Tuning an antibody against a bacterial stress-response A/B barrel protein

The starting design is an antibody Fv that sits mainly against the helices of its target, a bacterial stress-response A/B barrel domain-containing protein. Residues are numbered sequentially along each chain, not by an antibody scheme.

Target: MVRHVVMWRLKEDAGGKGRKEYAAMLAGELEGLGGLIPGILSIQAGVDHGCPGEGFDLVLVSDFPDWDALEAYQLHPEHERVRALVAGAAASRAVVDYQIS

Starting design: VH: DVQLQESGPSLVKPSQTLSLTCSVTGDSITNDLWSWIRKFPGNRLEYMGYVYYKDFTDYNPSLKSRISITRDTSKNQYYLDLNSVTTEDTATYYCANLVQPYWGQGTLVTVSA VL: DIVLTQSPATLSVTPGNSVSLSCRASQSVSMFLHWYQQKSHESPRLLIKFANKLLSGIPSRFSGSGSGTDFTLSINSVETEDFGMYFCQQDDDANTTFGGGTKLEIK

Modelled complex:
Amino acid sequence: MVRHVVMWRLKEDAGGKGRKEYAAMLAGELEGLGGLIPGILSIQAGVDHGCPGEGFDLVLVSDFPDWDALEAYQLHPEHERVRALVAGAAASRAVVDYQIS
Amino acid sequence: DVQLQESGPSLVKPSQTLSLTCSVTGDSITNDLWSWIRKFPGNRLEYMGYVYYKDFTDYNPSLKSRISITRDTSKNQYYLDLNSVTTEDTATYYCANLVQPYWGQGTLVTVSA
Amino acid sequence: DIVLTQSPATLSVTPGNSVSLSCRASQSVSMFLHWYQQKSHESPRLLIKFANKLLSGIPSRFSGSGSGTDFTLSINSVETEDFGMYFCQQDDDANTTFGGGTKLEIK
Repeated sequence: MVRHVVMWRLKEDAGGKGRKEYAAMLAGELEGLGGLIPGILSIQAGVDHGCPGEGFDLVLVSDFPDWDALEAYQLHPEHERVRALVAGAAASRAVVDYQIS
Repeated sequence: DVQLQESGPSLVKPSQTLSLTCSVTGDSITNDLWSWIRKFPGNRLEYMGYVYYKDFTDYNPSLKSRISITRDTSKNQYYLDLNSVTTEDTATYYCANLVQPYWGQGTLVTVSA
Repeated sequence: DIVLTQSPATLSVTPGNSVSLSCRASQSVSMFLHWYQQKSHESPRLLIKFANKLLSGIPSRFSGSGSGTDFTLSINSVETEDFGMYFCQQDDDANTTFGGGTKLEIK
């Protein structure tokens, strides 16, 4: 199994409405990928409790059967749409991918 | 079968606001990302920003103080407003969906006194 | 911003010959590098997504390679309809950027 973890710090004025509201919208879009993309074992997204704060605002934690399944997820058209939304809103991003069994 | 068409003035004076319309046919704009891109003389392309569902927006930091991208879902149109233009804003302006992708034909806007 | 540097600025080629166009990113963009063609008086046309995935309807003489910072667009046996501008684009970072372009012209 492979775990894909991503954290984002959003722009102060992200989405034109404010960082917390946009983080909540993005979390919904990210979790919604579980119903749209086959091959995801689990997917969770969360808004940081202290948002808006000094740290990261949004986290994605997802599990896949293998590295090929992770790649297929990243190339999926539904993922492309959500990635464009997040990339436009993000001030910074951190990613960790690792094997867990 | 989706088509994007830019419309608006071809000539704008310095210090005025450049206003363009993108008309979309063949699909609804409501649930997708709709962008503006421009191409300067010399062929340099610049992403300007997008508008998304519930009027969420993103803007290129270099334009943030003077750009606005809005939409009207009842007309299936979205818009670019660029304030306080200078001759450096002379470019061909494209409306686009970069994910699908879809591109308009482009419209040349000249900023000249 | 991630700067994409394309080289050469201009390529002169006789139809039937093969060419390679370079795009180099100022930092890794992973596989999130895409190639566009733009002919005179036309809008950009996406040829390749994710460094090496050819879009439907694009001739098989086009191919892409690379990852991270160094990417190549190859055209095997250039045809007369291939002349025009070629741009790379990255969307790995928060702010989408384009390369300066390579002009492919008849020799």

Heavy L33, Y50 and Y52 gather around target L85, while heavy F56 lies against target Y22 and M25. The light chain covers target L75, E80 and R83. All structures and binding changes here are computed, with no measurement to confirm them. Each mutant is compared with the parent, the best design so far.

Mutant 1. What does heavy Y52K + light F50W do? Prediction: The pair is strongly deleterious. In the parent, heavy Y52 touches target M25 and L85 and hydrogen-bonds to E29 and R81, while light F50 rests on target L75 and E80. The mutant has no reliable modelled pose, so neither change can be singled out.

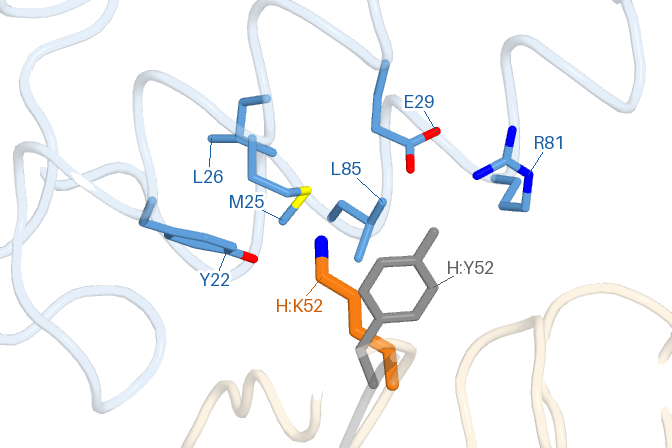
Heavy Y52K laid onto the parent's pose near target M25, E29, R81 and L85, with the old side chain gray, the new one orange and target residues blue. Here and below, any dashes link polar atoms that lie close in one sampled model; the discussion ignores those that don't recur across predictions.

Mutant 2. How does heavy Y52R + F56W fare? Prediction: It is computed to be highly unfavorable. Both changes fall in CDR-H2, beside target M25, and again no dependable pose emerges. A flexible, charged side chain may be a poor substitute for the heavy Y52 ring.

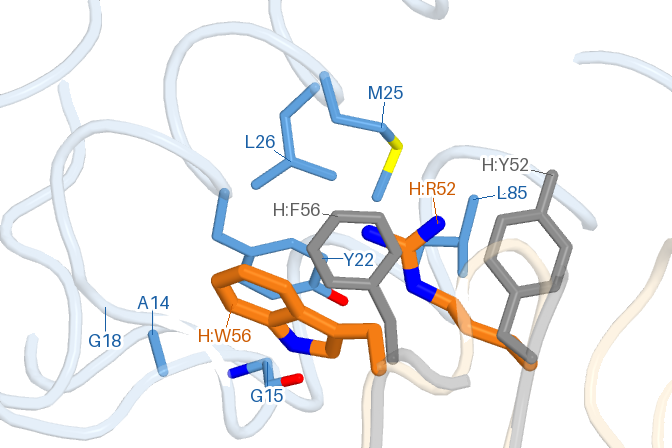
Heavy Y52R + F56W laid onto the parent's pose near target Y22, M25 and L85.

Mutant 3. What follows from heavy L33Y + light N95A? Prediction: The effect is strongly deleterious. Heavy L33 nestles against target A84 and L85, whereas light N95 only grazes target A87. The mutant's placement is uncertain, but losing leucine's fit seems the likelier cause.

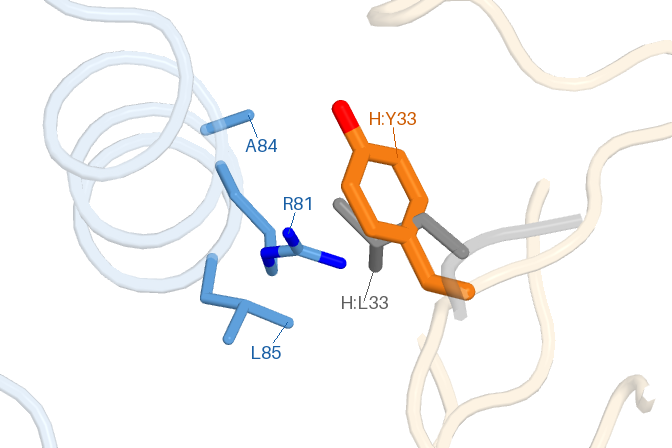
Heavy L33Y with target R81, A84 and L85.

Mutant 4. What about heavy D55G + light F32Y? Prediction: The pair is beneficial and becomes the parent. Light Y32 keeps a ring against target R83, and glycine gives up only faint contact with target G15 and K17. Elsewhere, heavy K54 gains a salt bridge to target E29 and heavy L33 reaches target R81, though the bridge from light D92 to target R93 goes. Glycine may let CDR-H2 settle differently, but neither change is tested alone.

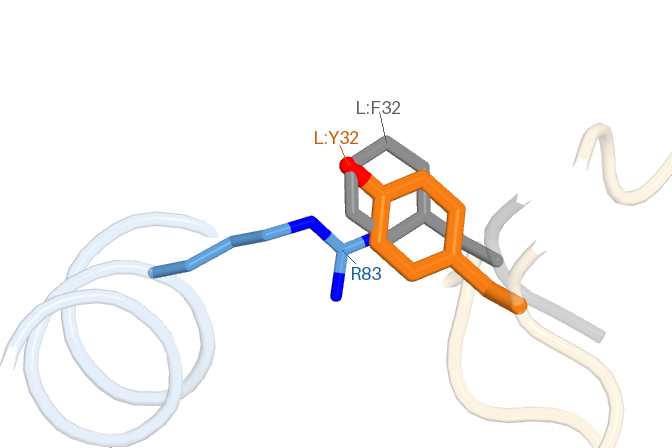
Light F32Y with target R83.

Mutant 5. How does heavy F56W + light S30E compare? Prediction: It is favorable, and both changes are carried forward. The parent's heavy F56 touches target K17, Y22 and M25, and tryptophan extends this to G15 and E21. Light position 30 makes no lasting contact either way, so the broader ring is the likelier contributor. This also casts suspicion on heavy Y52R in mutant 2.

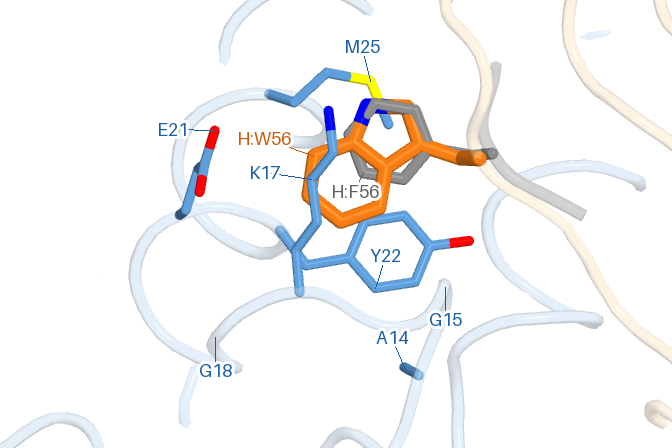
Heavy F56W with target G15, K17, E21, Y22 and M25.

Mutant 6. What happens with heavy Y50F + Y52W? Prediction: The result is deleterious. Both new rings still touch target L85, but heavy position 50 loses its hydrogen bond to the L85 backbone, and position 52 its bond to target E29. The tyrosine hydroxyls appear to add something that nonpolar contact cannot replace.

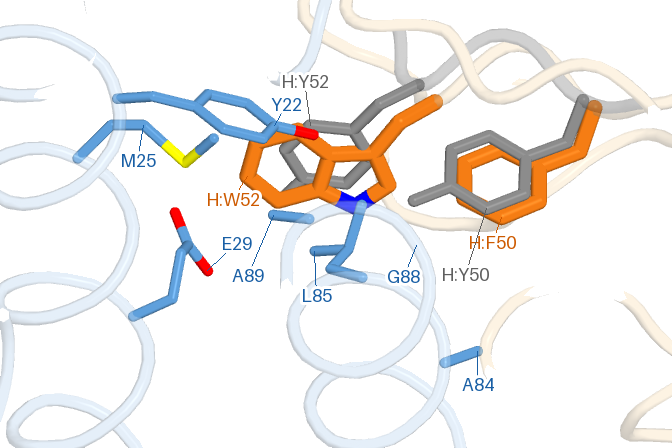
Heavy Y50F + Y52W with target M25, E29, A84 and L85.

Mutant 7. Where does heavy L33V + Y52F lead? Prediction: The pair is very unfavorable. The shorter valine keeps target L85 but no longer reaches A84. Phenylalanine cannot hydrogen-bond to target E29, and heavy K54's salt bridge to that residue also disappears. Either change could be responsible.

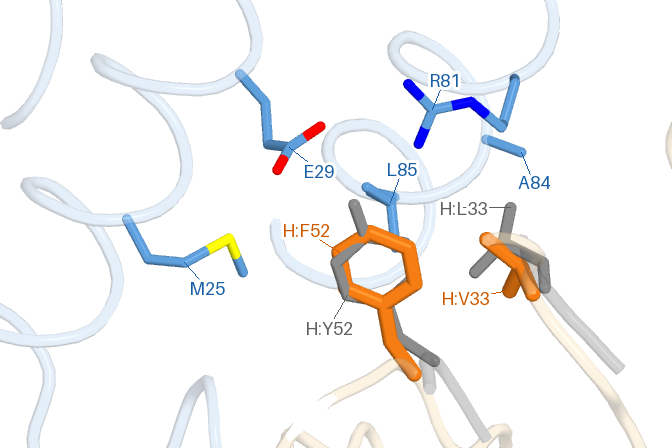
Heavy L33V + Y52F with target E29, A84 and L85.

Mutant 8. What does heavy Y50H + light F50Y bring? Prediction: It is unfavorable. Histidine only brushes target L85 and lacks tyrosine's backbone hydrogen bond, while heavy-chain contacts with target R81 and E29 fall away. Light Y50 adds a hydrogen bond to target E80, and CDR-L3 reaches target R93, apparently without making up the loss.

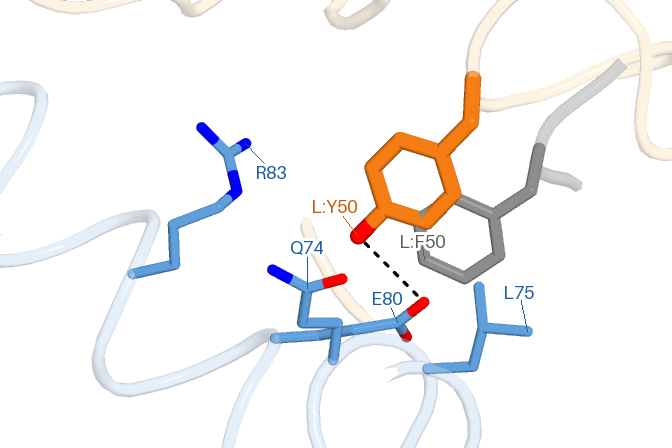
Light F50Y with target L75 and E80.

Mutant 9. How does heavy Y52F + D58G turn out? Prediction: The combination is strongly deleterious. Glycine gives up the salt bridge to target K11 and the contact with G88. As in mutant 7, heavy positions 52 and 54 both lose their polar links to target E29, which suggests that the hydroxyl helps organize this loop.

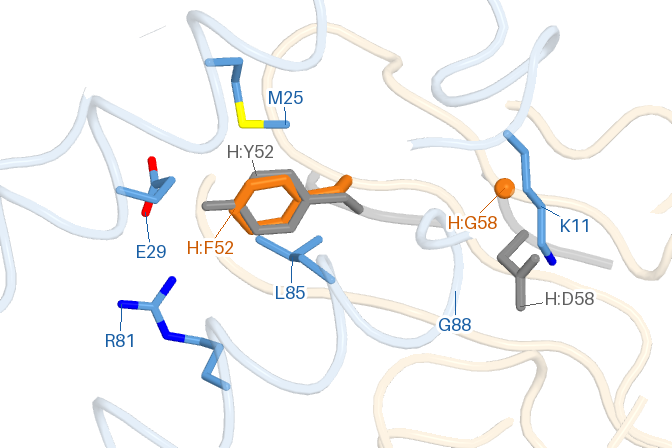
Heavy Y52F + D58G with target K11, E29, L85 and G88.

Mutant 10. What comes of heavy L33S + T57Y? Prediction: It is computed to be highly unfavorable. Small, polar serine replaces the leucine against target A84 and L85, and a bulky ring replaces a threonine that skims target G15 and Y22. With no trustworthy pose, the cause stays open.

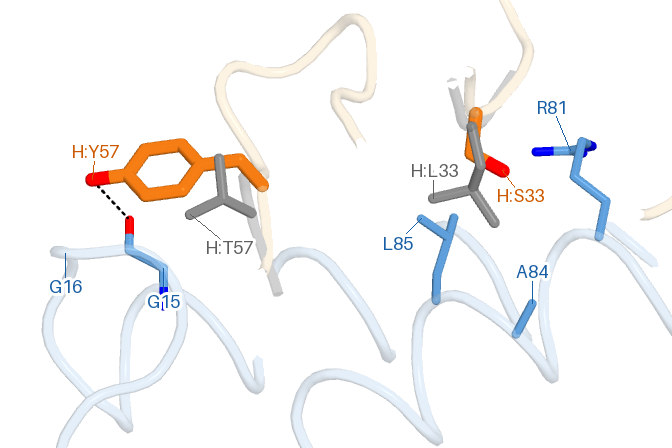
Heavy L33S + T57Y with target G15, A84 and L85.

Mutant 11. What is the effect of heavy D58Y + light M31R? Prediction: The pair is beneficial and makes the new parent. Arginine keeps methionine's contact with target L75 and adds a salt bridge to E71 and a hydrogen bond to Q74. Heavy Y58 stays against target G88 without the K11 salt bridge, which therefore seems dispensable. Heavy Y50 also gains contact with target A84. Arginine offers the clearer explanation, though its effect is not isolated.

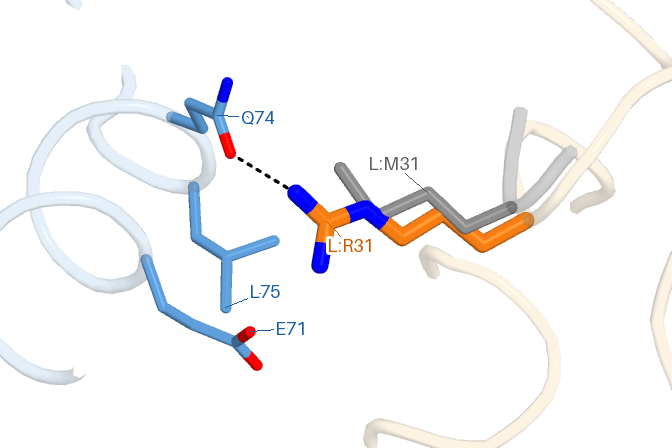
Light M31R with target E71, Q74 and L75.

Mutant 12. How does light R31K + Y32E perform? Prediction: The outcome is deleterious. Lysine keeps the charge but holds none of arginine's contacts with target E71, Q74 and L75, perhaps because it is shorter and has fewer hydrogen-bond donors. Light E32 forms a salt bridge to target R83, yet the pair still falls short.

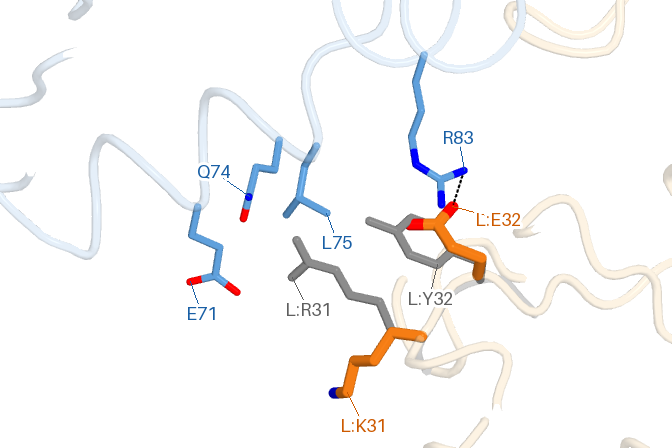
Light R31K + Y32E with target E71, Q74, L75 and R83.

Mutant 13. What does heavy K54H + V99H do? Prediction: It is unfavorable. Heavy H54 trades the salt bridge to target E29 for a backbone hydrogen bond to K17. In CDR-H3, valine touches target P77, E80 and R81, but histidine keeps only R81. Light D91 also ends up near target E80, where the like charges may repel.

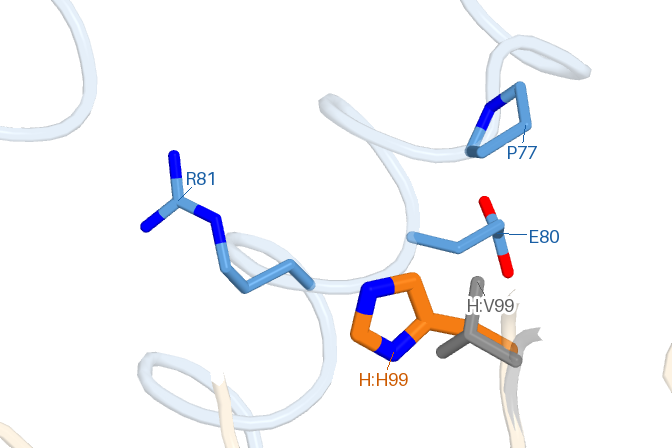
Heavy V99H with target P77, E80 and R81.

Mutant 14. What about heavy L33A + Y50P? Prediction: The effect is severely deleterious, and no convincing pose is found. Both original side chains cover target A84 and L85. Their replacements probably leave that patch bare, and proline may also distort the heavy-chain backbone.

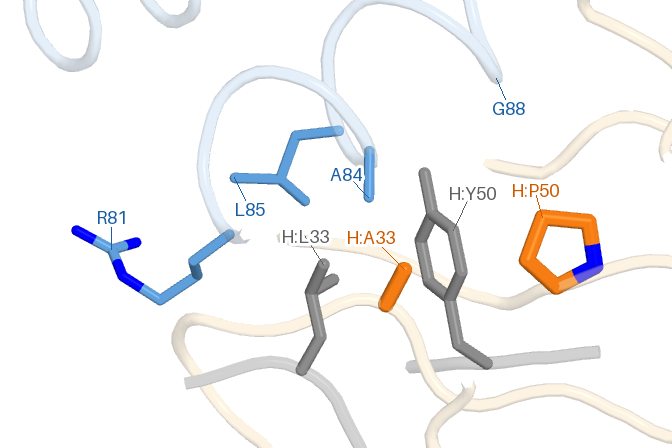
Heavy L33A + Y50P with target R81, A84, L85 and G88.

Mutant 15. How does heavy L33F + light F50Y fare? Prediction: It is strongly unfavorable. The model cannot place this mutant reliably. Light F50Y retains its contacts with target L75 and E80 in mutant 8, so a rigid ring at heavy position 33 is the likelier difficulty.

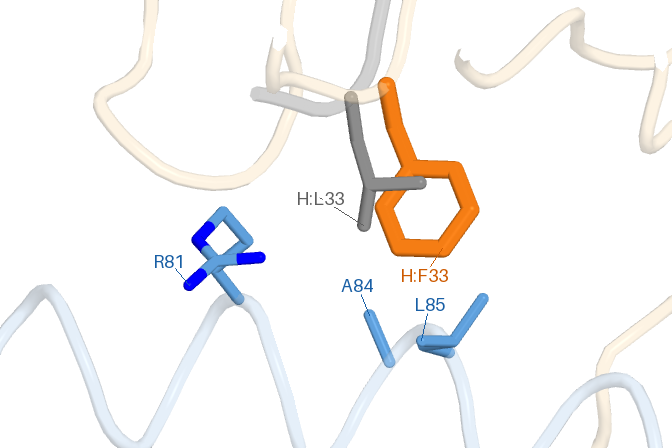
Heavy L33F with target R81, A84 and L85.

Mutant 16. What follows from heavy L33Y + light D91N? Prediction: The pair is highly deleterious. Tyrosine touches target A84 but loses leucine's contacts with R81 and L85, and heavy Y50 lets go of A84. Light N91 gains a hydrogen bond to target E80 while light K49 loses its salt bridge there. Size alone seems unable to replace leucine's shape.

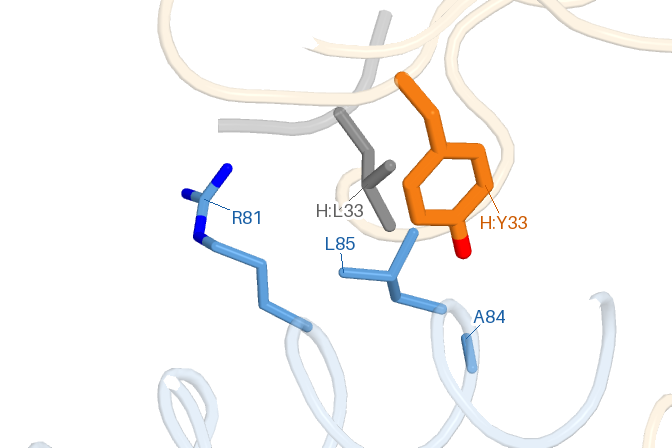
Heavy L33Y with target R81, A84 and L85.

Mutant 17. What happens with heavy W56L + V99Q? Prediction: It is computed to be very unfavorable. Leucine keeps target Y22 and M25 but misses K17 and E21, and glutamine loses target P77. Heavy Y50 also loses its hydrogen bonds to the target backbone, so the disturbance appears to spread beyond the changed sites.

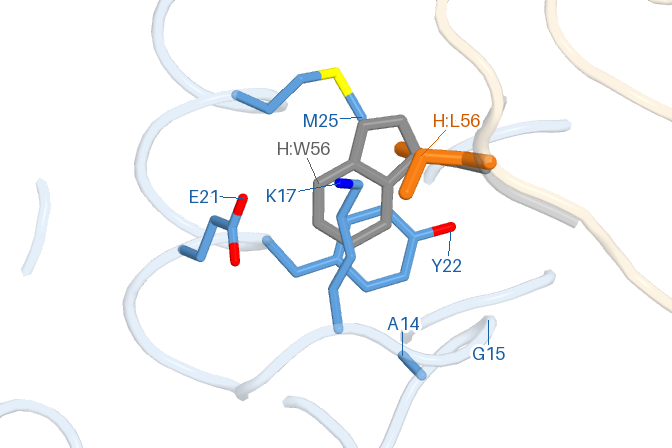
Heavy W56L with target K17, E21, Y22 and M25.

The best design overall is mutant 11, which carries heavy D55G + F56W + D58Y and light S30E + M31R + F32Y. It is predicted to bind far better than the starting design, with a confidently modelled interface.

Final design: VH: DVQLQESGPSLVKPSQTLSLTCSVTGDSITNDLWSWIRKFPGNRLEYMGYVYYKGWTYYNPSLKSRISITRDTSKNQYYLDLNSVTTEDTATYYCANLVQPYWGQGTLVTVSA VL: DIVLTQSPATLSVTPGNSVSLSCRASQSVERYLHWYQQKSHESPRLLIKFANKLLSGIPSRFSGSGSGTDFTLSINSVETEDFGMYFCQQDDDANTTFGGGTKLEIK

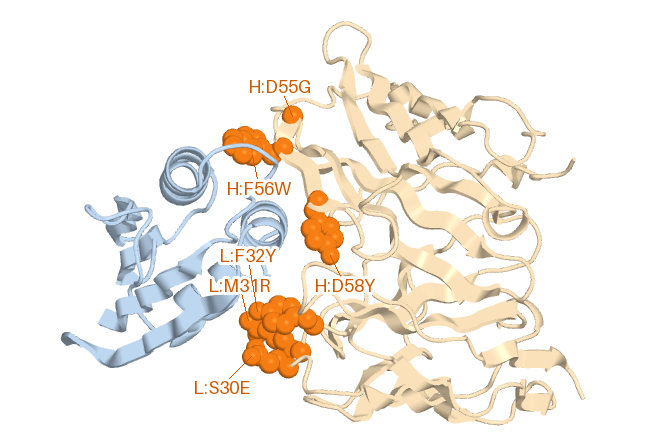
The final complex, with the target pale blue, the antibody pale orange and side chains that differ from the start as orange spheres.

The predictions favor a nonpolar center over target A84 and L85, formed by leucine at heavy 33 and tyrosines at heavy 50 and 52. The tyrosine hydroxyls bond to the target backbone and to E29, which also pairs with lysine at heavy 54. Around this center, they favor tryptophan at heavy 56 across target K17, E21, Y22 and M25, and a compact valine at heavy 99 against target P77, E80 and R81. On the light chain, they favor arginine at 31 for target E71 and Q74, and aromatic rings at 32 and 50 for target R83 and L75.

Since every mutant pairs its changes, these preferences are inferences. The predictions argue against shrinking heavy L33 or making it aromatic, replacing either central tyrosine, and accepting a new polar bond at the cost of established contacts.